Student: The target is a methyltransferase from Alphaproteobacteria: MTGQNRSAAVMQRRRVAPDSLDYFPTPPFATRALCEFLSRGAPSLPLADMRVWEPACGELHMARALGEYFGDVRSSDVHRYGDHEVMDFLFFGGREPETDWIITNPPFVLAEHFIQTALTVAKGGVAMLLRGAFLEGQDRYAHLFERTPPDYVLQFTERVVMLEGRLIRAGEVDPFAEKGGTKASSATSYCWFVWLGGGFEWRDTRLRWIAPCRQRLERPGDYPDYAAVAADRPDDGQIDIADILGEAA

The starting nanobody, numbered sequentially, is: EVQLVESGGGVVQPGGSLRLSCAASGFDPNTIRESWVRQAPGKGPEWVSAIWVSSGLTYYADSVKGRFTISRDNSKNTLYLQMNSLRPEDTALYYCAKDSLLGIGKREIISSQGTLVTVSS

Computed backbone of the complex, before any changes:
Amino acid sequence: MTGQNRSAAVMQRRRVAPDSLDYFPTPPFATRALCEFLSRGAPSLPLADMRVWEPACGELHMARALGEYFGDVRSSDVHRYGDHEVMDFLFFGGREPETDWIITNPPFVLAEHFIQTALTVAKGGVAMLLRGAFLEGQDRYAHLFERTPPDYVLQFTERVVMLEGRLIRAGEVDPFAEKGGTKASSATSYCWFVWLGGGFEWRDTRLRWIAPCRQRLERPGDYPDYAAVAADRPDDGQIDIADILGEAA
Amino acid sequence: EVQLVESGGGVVQPGGSLRLSCAASGFDPNTIRESWVRQAPGKGPEWVSAIWVSSGLTYYADSVKGRFTISRDNSKNTLYLQMNSLRPEDTALYYCAKDSLLGIGKREIISSQGTLVTVSS
Repeated sequence: MTGQNRSAAVMQRRRVAPDSLDYFPTPPFATRALCEFLSRGAPSLPLADMRVWEPACGELHMARALGEYFGDVRSSDVHRYGDHEVMDFLFFGGREPETDWIITNPPFVLAEHFIQTALTVAKGGVAMLLRGAFLEGQDRYAHLFERTPPDYVLQFTERVVMLEGRLIRAGEVDPFAEKGGTKASSATSYCWFVWLGGGFEWRDTRLRWIAPCRQRLERPGDYPDYAAVAADRPDDGQIDIADILGEAA
Repeated sequence: EVQLVESGGGVVQPGGSLRLSCAASGFDPNTIRESWVRQAPGKGPEWVSAIWVSSGLTYYADSVKGRFTISRDNSKNTLYLQMNSLRPEDTALYYCAKDSLLGIGKREIISSQGTLVTVSS
């Protein structure tokens, strides 16, 4: 029996969310859009010859999409969601296998640390799916962007629907919405932030738009059938209070 | 070049406490994380605790959670490890390390020589 969340968390609670402080599964089309961009940028260096690590993999939606392009995909998460490596990307020794790329949608409160860790490990590049507002902030500028600006910010022209604990196709009815079964939507825009290999030095960050691509890039099986799963489940999953509060003593 | 000098090691009985210090000779703006690492006789290195420089976020290995506390004094450029309720299995050479980001995939780790902690009756 899969565990269920019964937490008093402040977010929507209609669908069992995994035990994660910040789990927003990534629509596969968004991952494929990044991979198309990367493929065009270096056509002599096929992604199929490269290794990628997805260290916040959740239920593997992004990792499976990455596997359509990369030759080797390593998947990990600090929480168990399925058949993946369980590890803390921010708190491990320096014994990580070599990887060419690190690509993930990190927990937003830890995004800066995910980026810094990824930059120490990846040999070819780092891509992070982040809210557009991540560009702001005096502290974030001083600690990250001043010395290590991304090479690209890829702005989606469509909404990337990001919902806590569930993956619903944009515009479809969200069976877990609090009232009335409203259509899935997100209030926040998302961008891919991309760092390419090389030394750190001041250089321009290029903003590029990702043209509408969702219908072209979606594939059958991308979105779980929550209606069938929700109809037969009497419980929410559980959230460990210690995990929600972090490691505060 | 930044040098790290640790102190505070020694012999203590089980249940006792020690406080380790690691002073840095200079400031390195590239440092993102500072750590305590230990190596017991016949074993590989084990990351005991870490602190992220910009945020103060801390990490502890499961074997030391609740007993050890990592902290920094920025004015003295010094890293600390308070070790309480020490056990014989905590016996190891302890050293501090700084993890610096120099470029994508370009990482520098600078570590101290180490100070021996022996927990025995």

Tutor: All structures and outcomes here are model predictions, not measurements.

Student: What does I32Y/W52F/L101V do to the nanobody?

Tutor: Ile32 starts against target Gln116, Trp52 against target Leu90 and His113, and Leu101 against target Leu119 and Thr120. The variant ranks higher and becomes the template for further mutations. Phe52 and Val101 keep those partners, while Tyr32 adds target Thr117 and Thr120. That wider coverage may help, though no mutation is isolated.

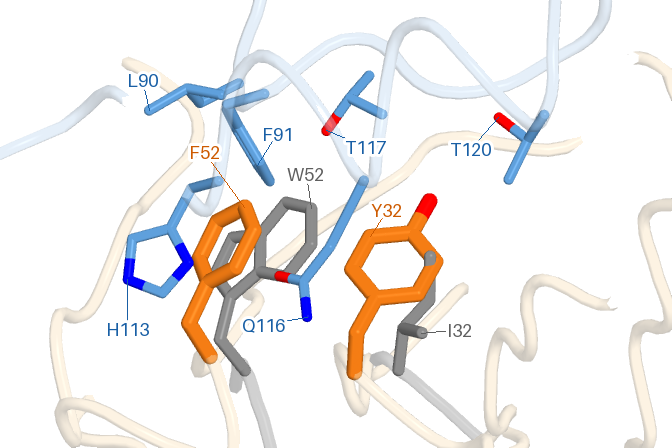
W52F and I32Y near target Leu90, His113 and Gln116, with old side chains gray, new ones orange and target residues blue. Throughout, dashed lines are the polar contacts of just the one model drawn; a bond that most other predictions lack is treated as absent in the text.

Student: And G103L?

Tutor: Gly103 only grazes target Leu119. Predicted affinity falls, so glycine stays. Leucine adds faint contact with target Gly199 and Phe200, while binder Ile104 loses target Lys123 and Val126, suggesting that leucine unsettles its neighbor.

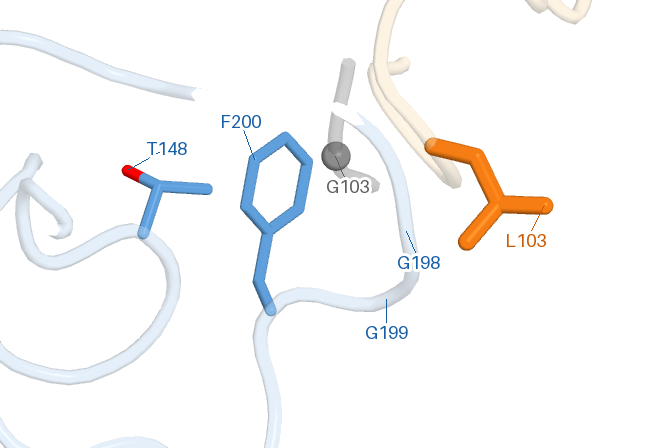
G103L beside target Gly199 and Phe200.

Student: What about Y59L/G105V?

Tutor: Tyr59 rests on target Asp88, Leu90 and Phe91; Gly105 makes backbone hydrogen bonds with target Leu119 and Ala122. This pair ranks lower. Leu59 loses Asp88, and Val105 trades the Ala122 bond for packing against target Ala122 and Lys123. Either loss could matter.

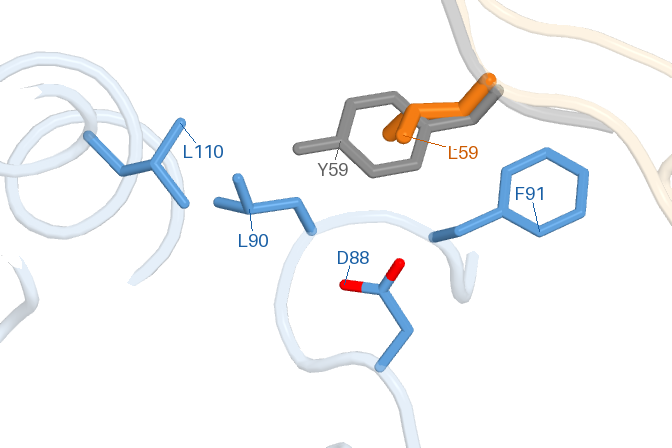
Y59L beside target Asp88, Leu90 and Phe91.

Student: How does F52V/S54Y fare?

Tutor: Phe52 lies against target Leu90 and His113, while Ser54 hydrogen-bonds to target Glu112 and touches target His143. Predicted binding is greatly reduced, and the nanobody cannot be placed reliably. Valine may be too short, or tyrosine too bulky for serine's niche.

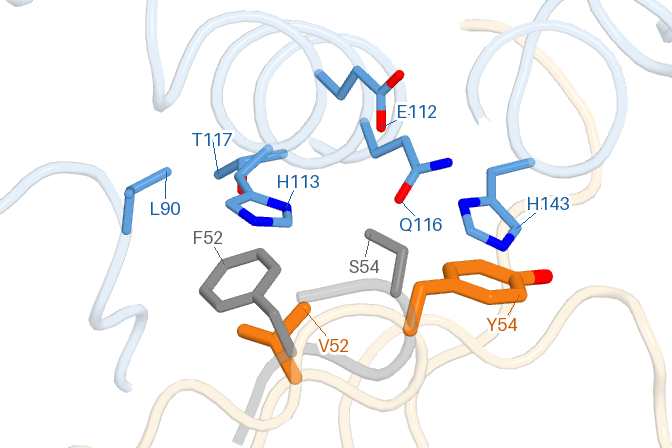
F52V/S54Y with target Leu90, Glu112, His113 and His143.

Student: What happens with Y32I/E34D/I104L?

Tutor: Tyr32 covers target Gln116, Thr117 and Thr120, and Glu34 has no lasting partner. Ile104 nestles among target Leu119, Lys123, Gly125, Val126, Trp195, Leu196 and Gly197. Predicted affinity is lower. Ile32 reaches only Gln116, and Leu104 gains target Gly124 but loses Lys123, Val126 and Trp195. Both sites appear less well filled.

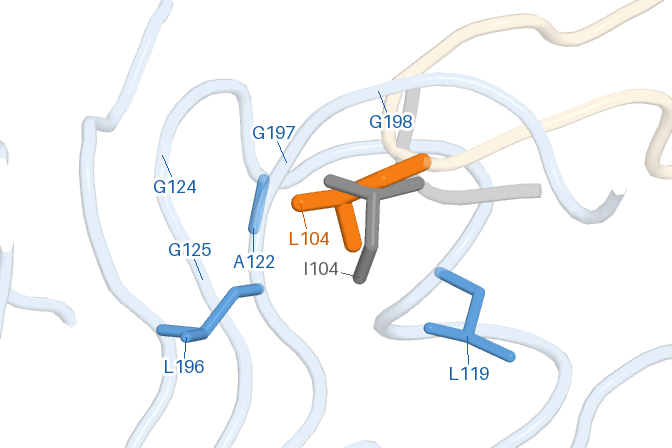
I104L among target Leu119, Gly124, Gly125 and Leu196.

Student: And F52A alone?

Tutor: That removes the ring lying on target Leu90 and His113. Predicted affinity falls sharply, and no trustworthy pose emerges. A methyl group probably cannot replace the broad aromatic face spanning those residues.

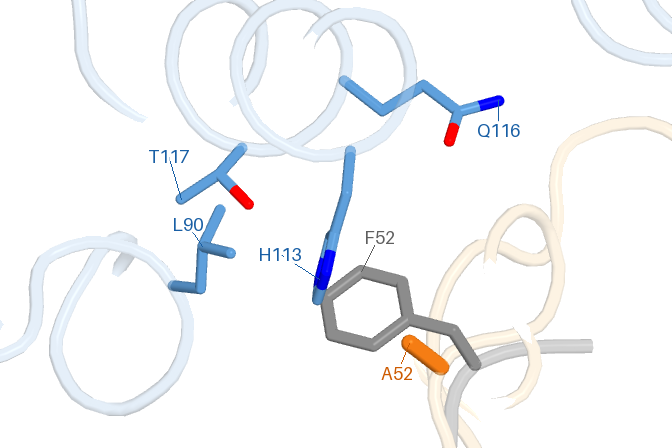
F52A with target Leu90 and His113.

Student: What about Y32I/I104L, leaving binder Glu34 alone?

Tutor: Tyr32 again starts on the target helix around Thr117, and Ile104 in the pocket by target Leu119. The variant ranks below the template. Both positions shed the same contacts as before, so the setback does not require E34D. The missing ring, leucine's different branching, or both may be responsible.

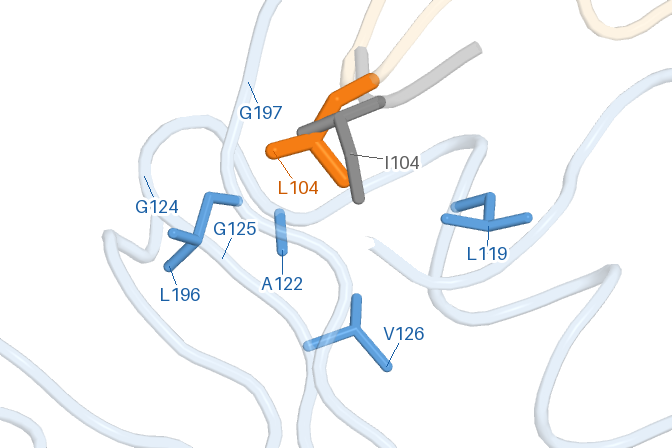
I104L among target Leu119, Val126 and Leu196.

Student: What does Y32F/L102I do?

Tutor: Tyr32 spans target Gln116, Thr117 and Thr120, whereas Leu102 makes no consistent contact. Predicted binding is improved, making this the template. Phe32 retains Gln116 and Thr120, and Ile102 brushes target Gly199 and Phe200. Amid other gains and losses, binder Ile104 forms a backbone hydrogen bond with target Gly198. The tyrosine hydroxyl seems dispensable, but either mutation could supply the gain.

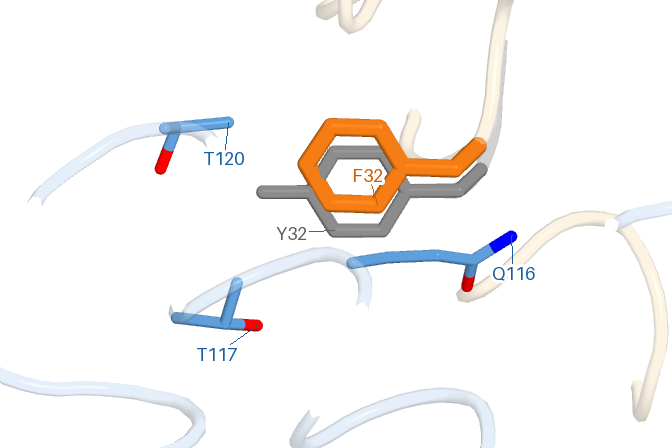
Y32F against target Gln116, Thr117 and Thr120.

Student: How about F32I/F52W?

Tutor: Phe32 meets target Gln116 and Thr120, and Phe52 meets target Leu90 and His113. This round ranks far lower. Ile32 loses Thr120; Trp52 adds Gln116, but binder Ser55 stops packing against His113. Lost helix coverage and crowding by the larger ring are both plausible causes.

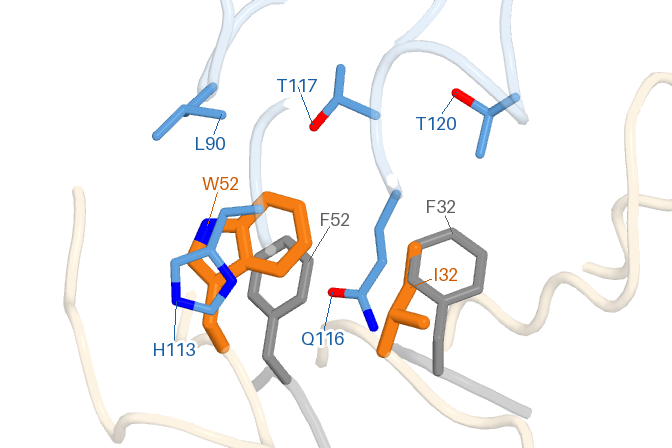
F32I/F52W near target Leu90, His113, Gln116 and Thr120.

Student: And G103R?

Tutor: Gly103 now skims target Leu119 and the target loop from Gly198 to Phe200. Predicted affinity rises, and this becomes the template. Arg103 sits near target Arg203, where like charges should repel, so its own contacts do not explain the result. The pose shifts, however: binder Ile102 gains a backbone hydrogen bond to target Thr148, while binder Ile104 loses its bond to Gly198. The benefit may be indirect.

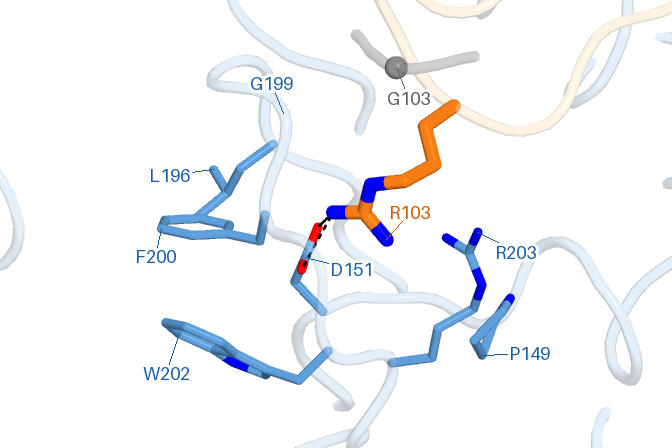
G103R near target Asp151, Phe200 and Arg203.

Student: What comes of R33Y/F52R/L57D?

Tutor: Arg33 lightly touches target Leu90, Thr117 and Thr120, Leu57 grazes target Leu110 and His113, and Phe52 presses on Leu90 and His113. Predicted affinity is much lower, with no dependable placement. A charged residue probably suits that leucine-containing patch poorly, although the other mutations may contribute.

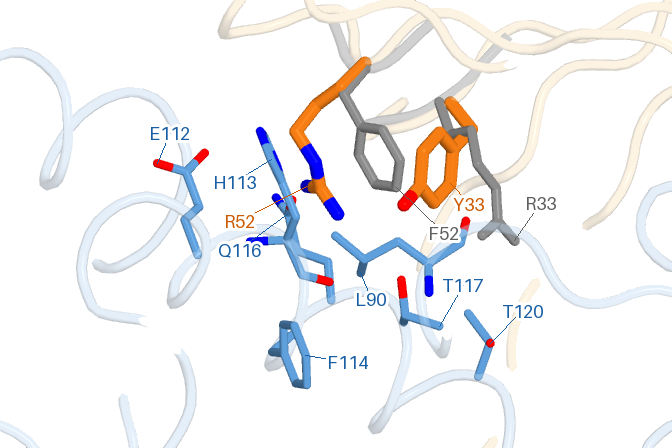
F52R and R33Y, with the variant overlaid on the template's pose, near target Leu90, His113 and Thr117.

Student: What about P29S?

Tutor: The Pro29 backbone hydrogen-bonds to target Arg147. Predicted binding is essentially unchanged, and the template keeps proline. Ser29 scarcely reaches Arg147, but binder Asn30 gains packing there, perhaps compensating.

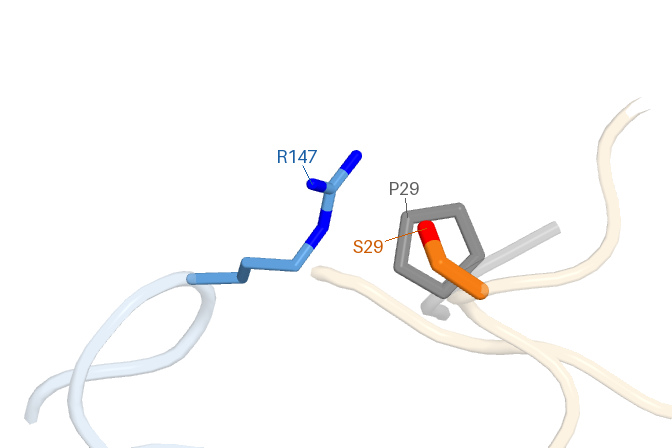
P29S beside target Arg147.

Student: How does R103A/I104E fare?

Tutor: Arg103 lies near target Arg203, and Ile104 contacts target Leu119, Lys123, Gly125, Leu196 and Gly197. Predicted affinity falls steeply. In a shifted pose, Ala103 has no stable partner and Glu104 merely brushes target Gly198 and Gly199. Burying a carboxylate is costly, which likely keeps it out of this largely nonpolar pocket.

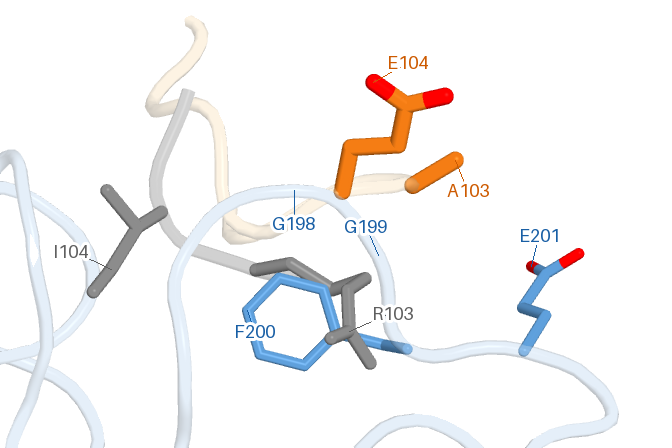
R103A/I104E near target Gly198 and Gly199, with the old binder overlaid on the new pose.

Student: And I104E/R107K?

Tutor: Ile104 occupies that same pocket, and Arg107 leans on target Thr120. The variant ranks far lower. The pose moves, and Lys107 keeps Thr120, adding a hydrogen bond to its backbone, but Glu104 only grazes target Phe200 and Arg203. Both glutamate variants vacate the pocket, making I104E the likely cause, though it is never tested alone.

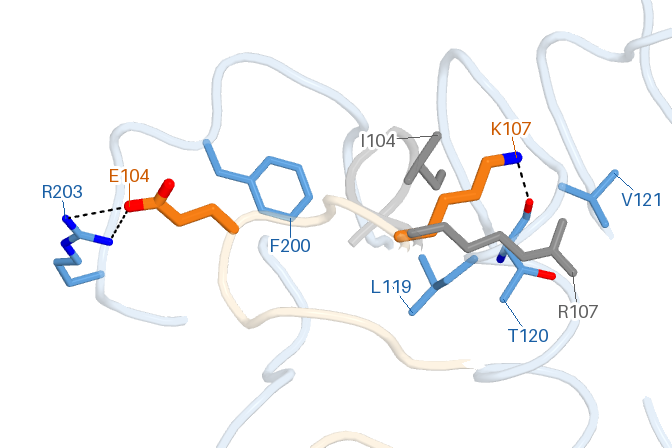
I104E/R107K near target Thr120, Phe200 and Arg203, with the old binder overlaid on the new pose.

Student: Which design ranks highest overall?

Tutor: The template carrying I32F/W52F/L101V/L102I/G103R, which ranks far higher than the start and has a confidently predicted interface: EVQLVESGGGVVQPGGSLRLSCAASGFDPNTFRESWVRQAPGKGPEWVSAIFVSSGLTYYADSVKGRFTISRDNSKNTLYLQMNSLRPEDTALYYCAKDSVIRIGKREIISSQGTLVTVSS

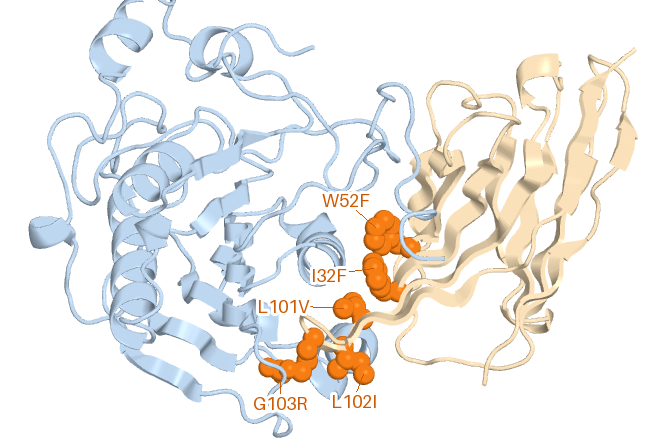
The final complex, with the target pale blue, the binder pale orange and side chains that differ from the start as orange spheres.

Student: So what does this target want from a binder?

Tutor: The predictions favor phenylalanine at binder position 52 against target Leu90 and His113, an aromatic ring at 32 over target Gln116 and Thr120, and isoleucine at 104 between target Leu119 and Leu196. The evidence for 32 and 104 comes from combined mutations.

Around these, binder Tyr59 covers target Leu90 and Phe91, and binder Val101 meets the helix at target Leu119. Small polar residues, binder Asn30, Ser54 and Ser55, hydrogen-bond to target Arg147, Glu112 and His113 respectively. Arginine is favored at 103, for unclear reasons.

The predictions argue against small or charged residues at 52, isoleucine at 32, leucine at 103, and leucine or especially glutamate at 104.